Nanobody substitutions against a Peronospora matthiolae DUF4219 protein

The surface this nanobody covered on the DUF4219 domain-containing protein of Peronospora matthiolae was a helical stretch and the loop after it, where leucine, methionine and isoleucine side chains lay alongside aspartates. All structures and binding changes here were computed predictions, not measurements.

Target sequence: MSPKNDSGFKVEPFDGSNYGLWSYKMKMYLMSKGLWGAIAGDETTSAAKEQQAHAAIVLNLRDSQLMHVIDSATAREAWGRLARFHHSHDMANRLC

Starting nanobody: QVQLVESGGGVVQAGGSLRLSCAASGSTSNIFAMAWYRQAPGNVRRLVAAILVSSGSTNYEDSVRGRFTISRDNAENTVSLQMNSLKPEDTAIYYCNVKWVDAEGLKTSESWGQGTQVTVSS

Predicted complex (target, then binder):
């Protein structure tokens, strides 16, 4: 199942290839739905938006990638695991 | 709603084997993952093994890799954990977990079993 938004923009499910493009498109999708706050750490993110962001990420992953995040509890955790696994010079790693 | 029934726990000597089983019933058509977690006394619940429904892909916690095998029977929505070469540190309550999605594909949910005790004596 691919996420859709009002602009007609579609994010192809991530199979492990081209992480930079996938993550860029997924970020734009989440922003368009008002969901990016869940990943960015916005304290105003409601529980409902957290759940929607988590589902949007997880359900847009092919099985090989889904396994990396299967036990993640939050959208931010799932996003961070994918970023760390795929290690990209174009992606800001979460520094604690 | 998905209900889970676990079986197969018990007490076993180190080096022994046990097989856990978990049957899912109810609204099972949208289950996409099944898993076993465990919780030792004083610790957090941790993933032990997971299996994805569509591909059959599996993953394991490092400490059990090569000793435990997760498997699934699609016809009965049953997930099993074959545990070989058991060690005292495997002692824990083991929980079955399934993850499923609503019909619209917009929300994920999970269900947990009640837990079954596995005790490995040295």
């Amino acid at each position: 199942m691919s996420p859709k938004n009002d602009s007609g923009f579609k994010v192809e499910p991530f199979d492990g290839s081209n992480y930079g493009l996938w993550s860029y498109k997924m970020k734009m999708y989440l922003m368009s739905k008002g969901l990016w706050g869940a990943i960015a750490g916005d304290e105003t993110t409601s529980a409902a938006k957290e759940q929607q962001a988590h589902a949007a990420i997880v359900l847009n992953l092919r099985d090989s990638q889904l396994m990396h995040v299967i036990d993640s509890a939050t959208a931010r955790e799932a996003w961070g695991r994918l970023a760390r696994f795929h290690h990209s010079h174009d992606m800001a790693n979460r520094l604690c | 709603q998905v209900q889970l029934v676990e079986s197969g726990g018990g007490v076993v000597q180190a080096g022994g084997s046990l097989r856990l089983s978990c049957a899912a019933s109810g609204s099972t058509s949208n289950i996409f993952a099944m898993a076993w977690y465990r919780q030792a006394p004083g610790n957090v619940r941790r993933l032990v093994a997971a299996i994805l429904v569509s591909s059959g892909s599996t993953n394991y916690e490092d400490s059990v890799r090569g000793r435990f095998t997760i498997s699934r029977d699609n016809a009965e929505n049953t997930v099993s954990l074959q545990m070989n070469s058991l060690k005292p540190e495997d002692t824990a309550i083991y929980y079955c977990n399934v993850k499923w999605v609503d019909a619209e594909g917009l929300k994920t949910s999970e269900s947990w079993g009640q837990g079954t005790q596995v005790t490995v004596s040295s």

Numbering is sequential along each chain, with no antibody scheme. At the start, the binder's CDR1 placed Phe32 against target Leu66 and Ala33 against target Ile70. In CDR2, Leu52 covered target Asp63, Leu66 and Met67, while Ser55 hydrogen-bonded to Asp63. CDR3 reached target Ile70 through Lys99 and target Leu59 through Val101 and Thr108, and framework residues Tyr37 and Leu47 met target Asp71.

1. A33G+S54I+S55D was predicted to bind worse than the starting design. Binder Ala33 had rested on target Ile70, with Ser54 grazing target Asp63 and Ser55 bonding to it. The variant could not be placed reliably, so its contacts were unknown. An aspartate facing Asp63 would plausibly be repelled, and glycine would remove the methyl group at Ile70, but neither effect was isolated.

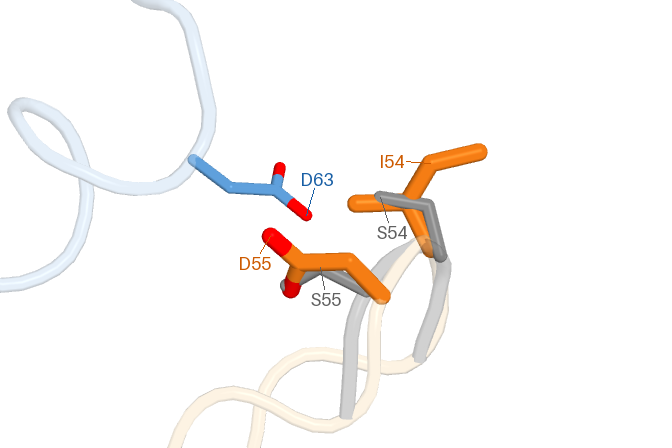
S54I and S55D near target Asp63, laid onto the earlier design's pose, with old side chains gray, new ones orange and target residues blue. The close-ups each come from a single predicted structure, whose polar contacts are dashed; some don't hold up in repeat predictions, and the text doesn't count them.

2. L52W+K99Y+T108G yielded a binder expected to grip less firmly than the running best, still the starting design. It altered the binder's contacts with target Leu59, Asp63, Leu66, Met67 and Ile70 all at once, and no trustworthy complex emerged. Crowding by the new rings or loss of the threonine side chain could have been responsible.

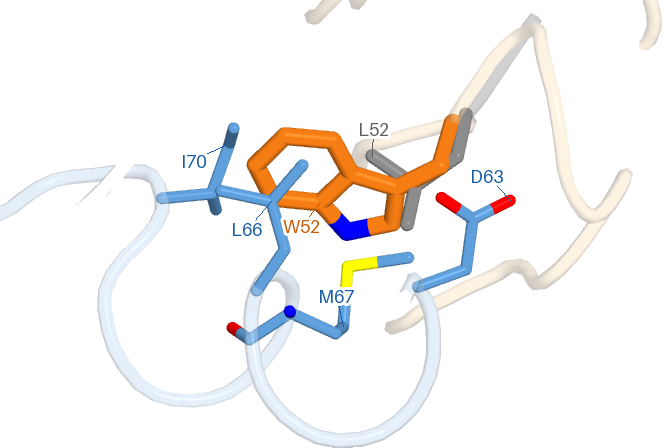
L52W laid onto the earlier pose, with target Asp63, Leu66, Met67 and Ile70.

3. S54Y was modeled alone and appeared to impair binding. Binder Ser54 had only brushed target Asp63, yet the tyrosine variant had no dependable binding position. A large ring may not have fitted at this edge of CDR2, since light contact does not guarantee spare room.

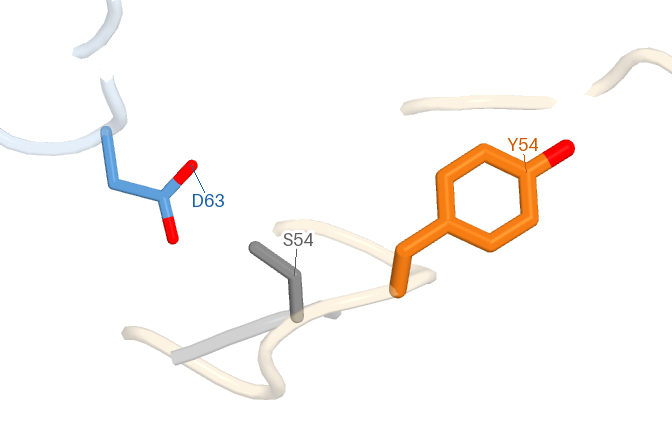
S54Y beside target Asp63.

4. For A33W, the computed call was worse. Binder Ala33 had met target Ile70 with just a methyl group, so tryptophan probably needed more space than was available. Its placement was too uncertain to confirm a clash.

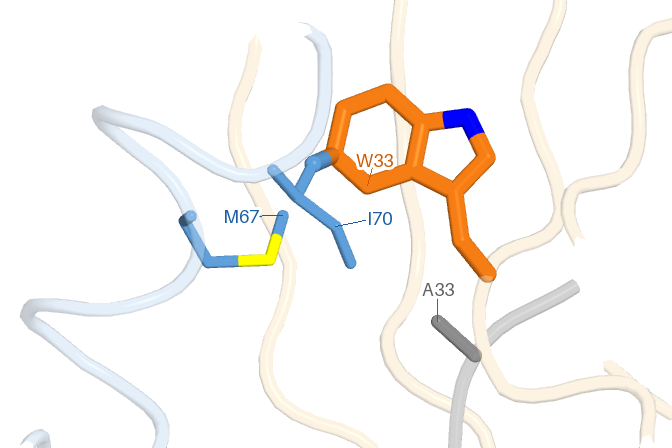
A33W with target Met67 and Ile70.

5. K107R gave a binder predicted to grip more firmly, and it became the running best. In CDR3, Lys107 had skimmed target Gln51 and Ala55, whereas arginine settled against target Ala48 and Gln51. Its broad, flat guanidinium group may have offered more contact surface. Elsewhere, binder Tyr37 gained a hydrogen bond to target Asp71, and binder Thr108 gained contact with target His54.

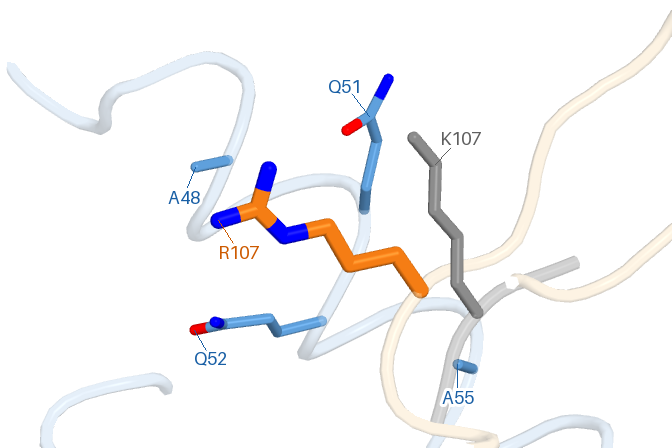
K107R with target Ala48, Gln51, Gln52 and Ala55.

6. When modeled, S55R+L106Y+R107H appeared to weaken binding and was not kept. Binder Arg55 lost serine's hydrogen bond to target Asp63 despite their opposite charges, although binder Ser57 picked one up. The shorter His107 kept target Gln51 but lost Ala48, Tyr106 remained as loosely engaged as leucine had been, and Thr108 no longer nestled against target His54. Those losses probably outweighed the gain.

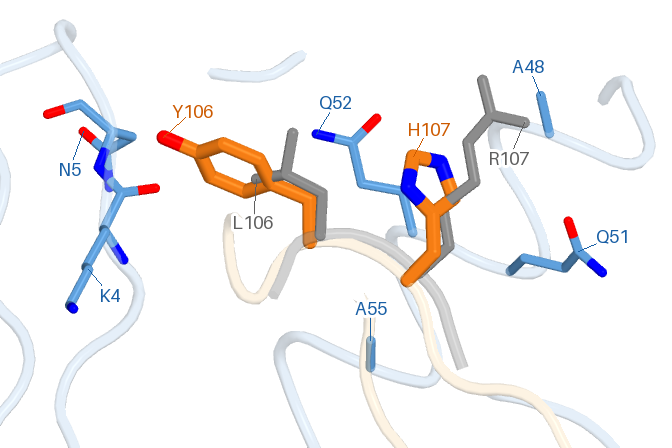
R107H and L106Y, with target residues including Ala48, Gln51, Gln52 and Ala55.

7. The prediction for S55N+K99R+G105E+T108F was far better, making it the running best. Binder Lys99 had simply leaned on target Ile70, while Arg99 hydrogen-bonded to the backbone of target Ile70 and Ser72 and lay against Asp71. Loops often leave carbonyls free for such donors. Binder Phe108 gave up threonine's hydrogen bond to target His54 but covered His54, Ala55 and Val58, and its backbone bonded to that of target Gln51. Binder Asn55 kept the bond to target Asp63, and Glu105 made no lasting contact. Binder Phe32, Ala50 and Val101 gained hydrophobic contacts, while Tyr37 lost its hydrogen bond and Arg107 its packing. Arg99 and Phe108 looked the likeliest contributors, though this trial could not separate the substitutions.

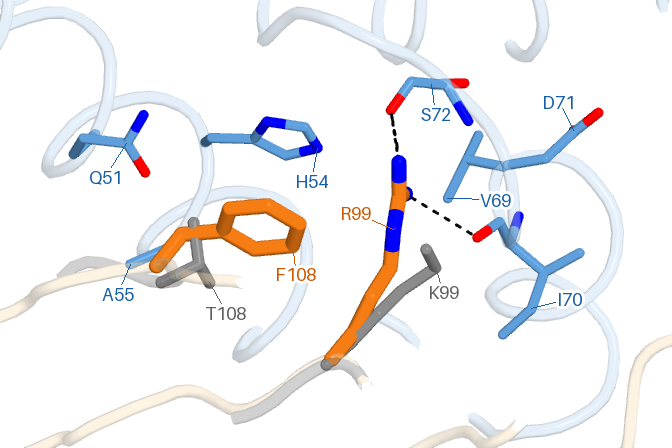
T108F and K99R with target Gln51, His54, Ala55 and Val69 through Ser72.

8. N30D+S54D+R99K+F108T produced a binder expected to hold far less firmly. Reverting binder positions 99 and 108 removed the hydrogen bonds to the target backbone and the ring's contact with target Val58. Binder Ser54, by now hydrogen-bonded to target Asp63, became a negative charge beside it, while position 30 stayed out of steady contact. Both lost anchoring and repulsion probably mattered.

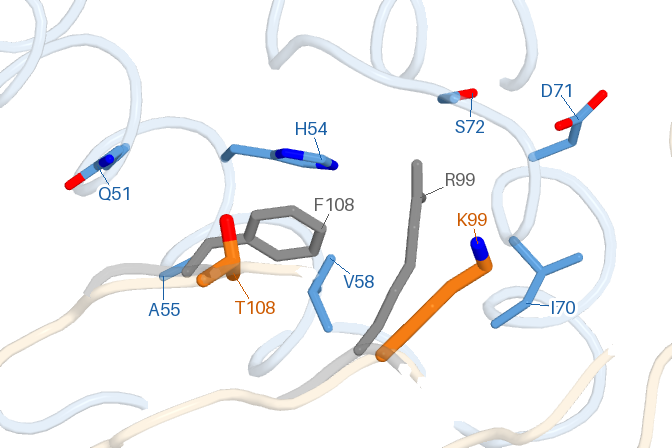
F108T and R99K with target Gln51, His54, Ala55, Val58 and Ile70 through Ser72.

9. In the model, L52Y+S54K+T58A left binding about unchanged, so the running best stayed. Binder Tyr52 retained leucine's contacts and added a hydrogen bond to target Asp63, with which Lys54 formed a salt bridge. Binder Ser57 and Asn59 engaged target Met67, which position 58 still only grazed. However, binder Asn55 let go of Asp63 and binder Ala50 lost target Ile70, so gains and losses may have cancelled.

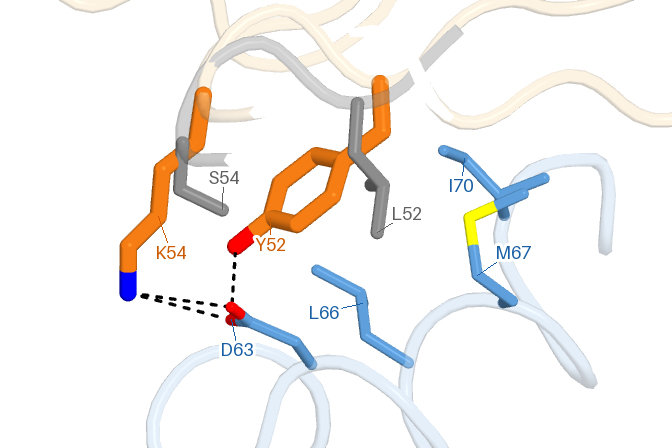
L52Y and S54K with target Asp63, Leu66, Met67 and Ile70.

10. For L52Y alone, the computed call was far worse. Binder Leu52 had sat among target Asp63, Leu66, Met67 and Ile70, and with tyrosine no reliable arrangement was found. The ring's acceptability in trial 9 apparently depended on S54K, T58A or both, perhaps through the salt bridge.

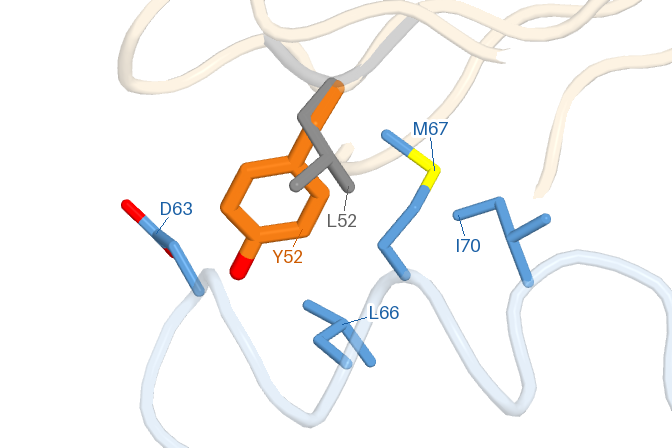
L52Y laid onto the earlier pose, with target Asp63, Leu66, Met67 and Ile70.

11. T58A+D102S+S109T yielded a binder predicted to grip more firmly, and all three substitutions were carried forward. Binder Ala58 grazed target Met67 as threonine had. In CDR3, Ser102 and Thr109 made faint new contacts with target Leu59 and Gln51, respectively. These marginal contacts did not explain the improvement.

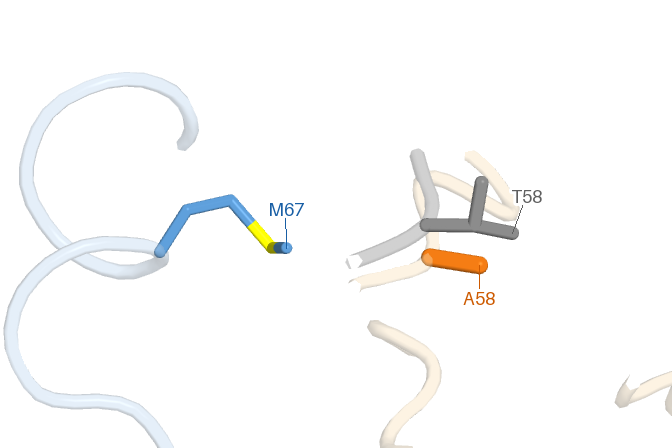
T58A beside target Met67.

12. Modeling F32Y+S57P+F108R suggested greatly impaired binding. Binder Arg108 kept the backbone bond to target Gln51 but lost target Val58, and Pro57 drew back from target Met67. Binder Tyr32 kept the contacts phenylalanine had made. Binder Asn55, Val101 and Ala103 also lost interactions, despite gains at Glu105 and Arg107. A charge on the hydrophobic helix face or a proline distorting CDR2 could account for the drop.

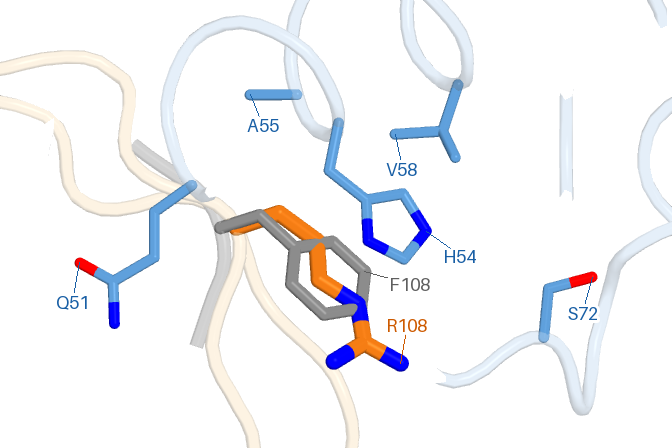
F108R with target Gln51, His54, Ala55, Val58 and Ser72.

13. F108L came out worse in the prediction. Leucine still reached target His54, Ala55 and Val58, but the backbone bond to target Gln51 disappeared, as did binder Val101's contact with Val58. This isolated the value of Phe108 and suggested that its ring helped position CDR3 in a way hydrophobicity alone did not.

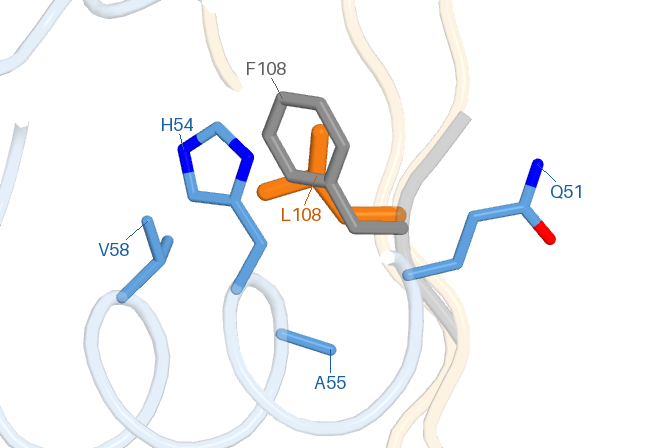
F108L with target Gln51, His54, Ala55 and Val58.

14. S102R+A103R+L106P gave a binder expected to grip far less firmly. Binder Ala103 had rested on target Leu59, with Ser102 nearby, and binder Leu106 had lain across target Gln52, Ala55 and Ala56. No credible complex was obtained. Bulky charges near Leu59 or a proline constraining CDR3 could each have disrupted that fit.

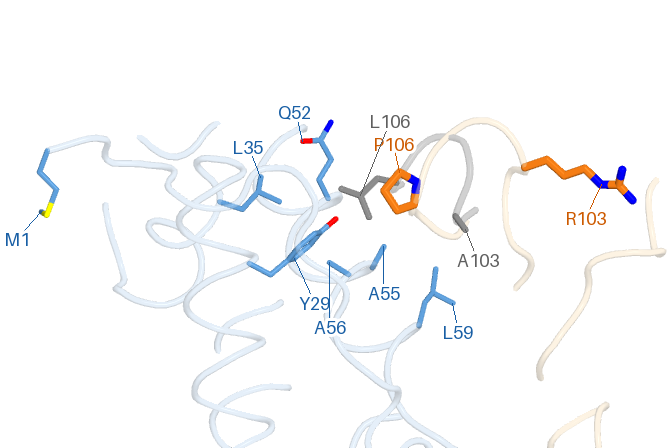
L106P and A103R, with target residues including Gln52, Ala55, Ala56 and Leu59.

15. As modeled, I51T+L52F+S54H appeared to damage binding severely. It replaced binder Leu52, the Ser54 that bonded to target Asp63, and Ile51, which had only brushed target Ile70. The new contacts could not be established. Another ring at position 52 echoed trial 10, although the other substitutions may have shared the blame.

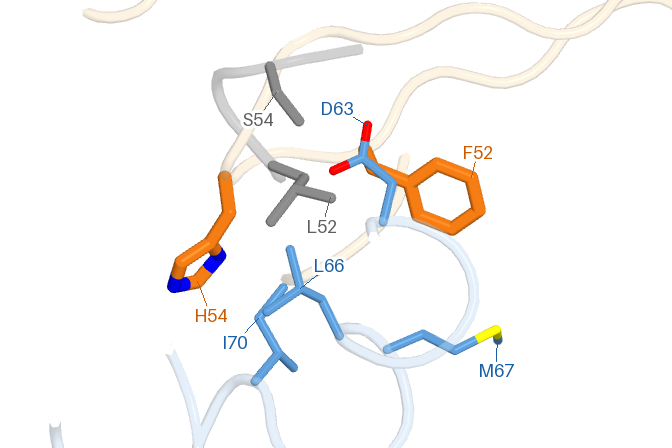
L52F and S54H with target Asp63, Leu66, Met67 and Ile70.

16. For F32W, the computed call was no real difference, and Phe32 stayed. Tryptophan kept the contacts with target Val58 and Leu66 and also reached Ile70. This CDR1 position seemed to have room for a larger ring, but the extra contact brought no predicted benefit.

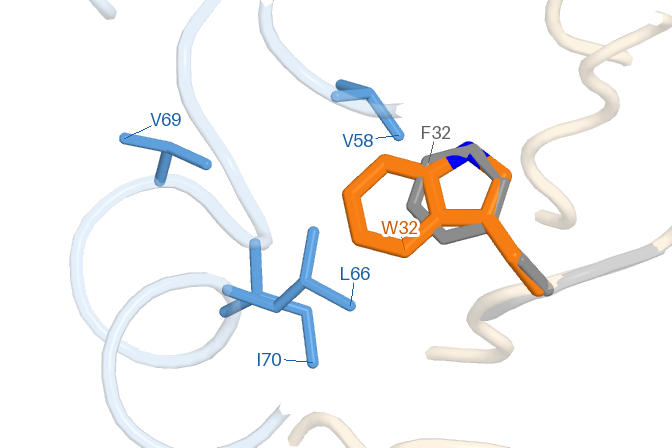
F32W with target Val58, Leu66, Val69 and Ile70.

The best design overall came from trial 11 and carried S55N+T58A+K99R+D102S+G105E+K107R+T108F+S109T. It was predicted to bind far better than the start, with a confidently modeled interface.

Final nanobody: QVQLVESGGGVVQAGGSLRLSCAASGSTSNIFAMAWYRQAPGNVRRLVAAILVSNGSANYEDSVRGRFTISRDNAENTVSLQMNSLKPEDTAIYYCNVRWVSAEELRFTESWGQGTQVTVSS

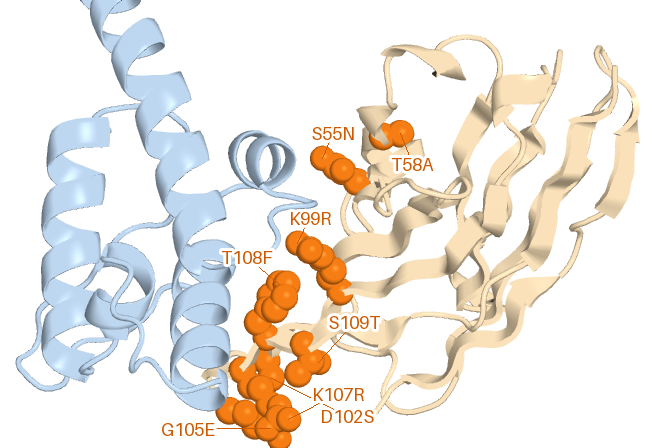
The whole final complex, with the target pale blue, the binder pale orange and side chains that differ from the start as orange spheres.

Against this target, the predictions favored hydrophobic CDR3 coverage of the helix from target Gln51 to Leu59. Binder Val101, Ala103 and Leu106 supplied part of it, and phenylalanine was preferred at binder position 108. They also favored designs with binder Arg99 bonding to the backbone of the target loop, although that substitution was never tested alone. Arginine beat lysine at binder position 107, even though its contacts later faded.

Around target Leu66, Met67 and Ile70, the favored binder had leucine at 52, a small alanine at 33, and phenylalanine at 32, where tryptophan did about as well. Small hydrogen-bond donors, binder Ser54 and Asn55, suited target Asp63. The predictions argued against tryptophan at binder position 33, tyrosine at 54 and an uncompensated ring at 52. Less certainly, because these came only in combinations, they disfavored acidic residues facing Asp63, arginine on the hydrophobic helix face and proline at binder positions 57 or 106.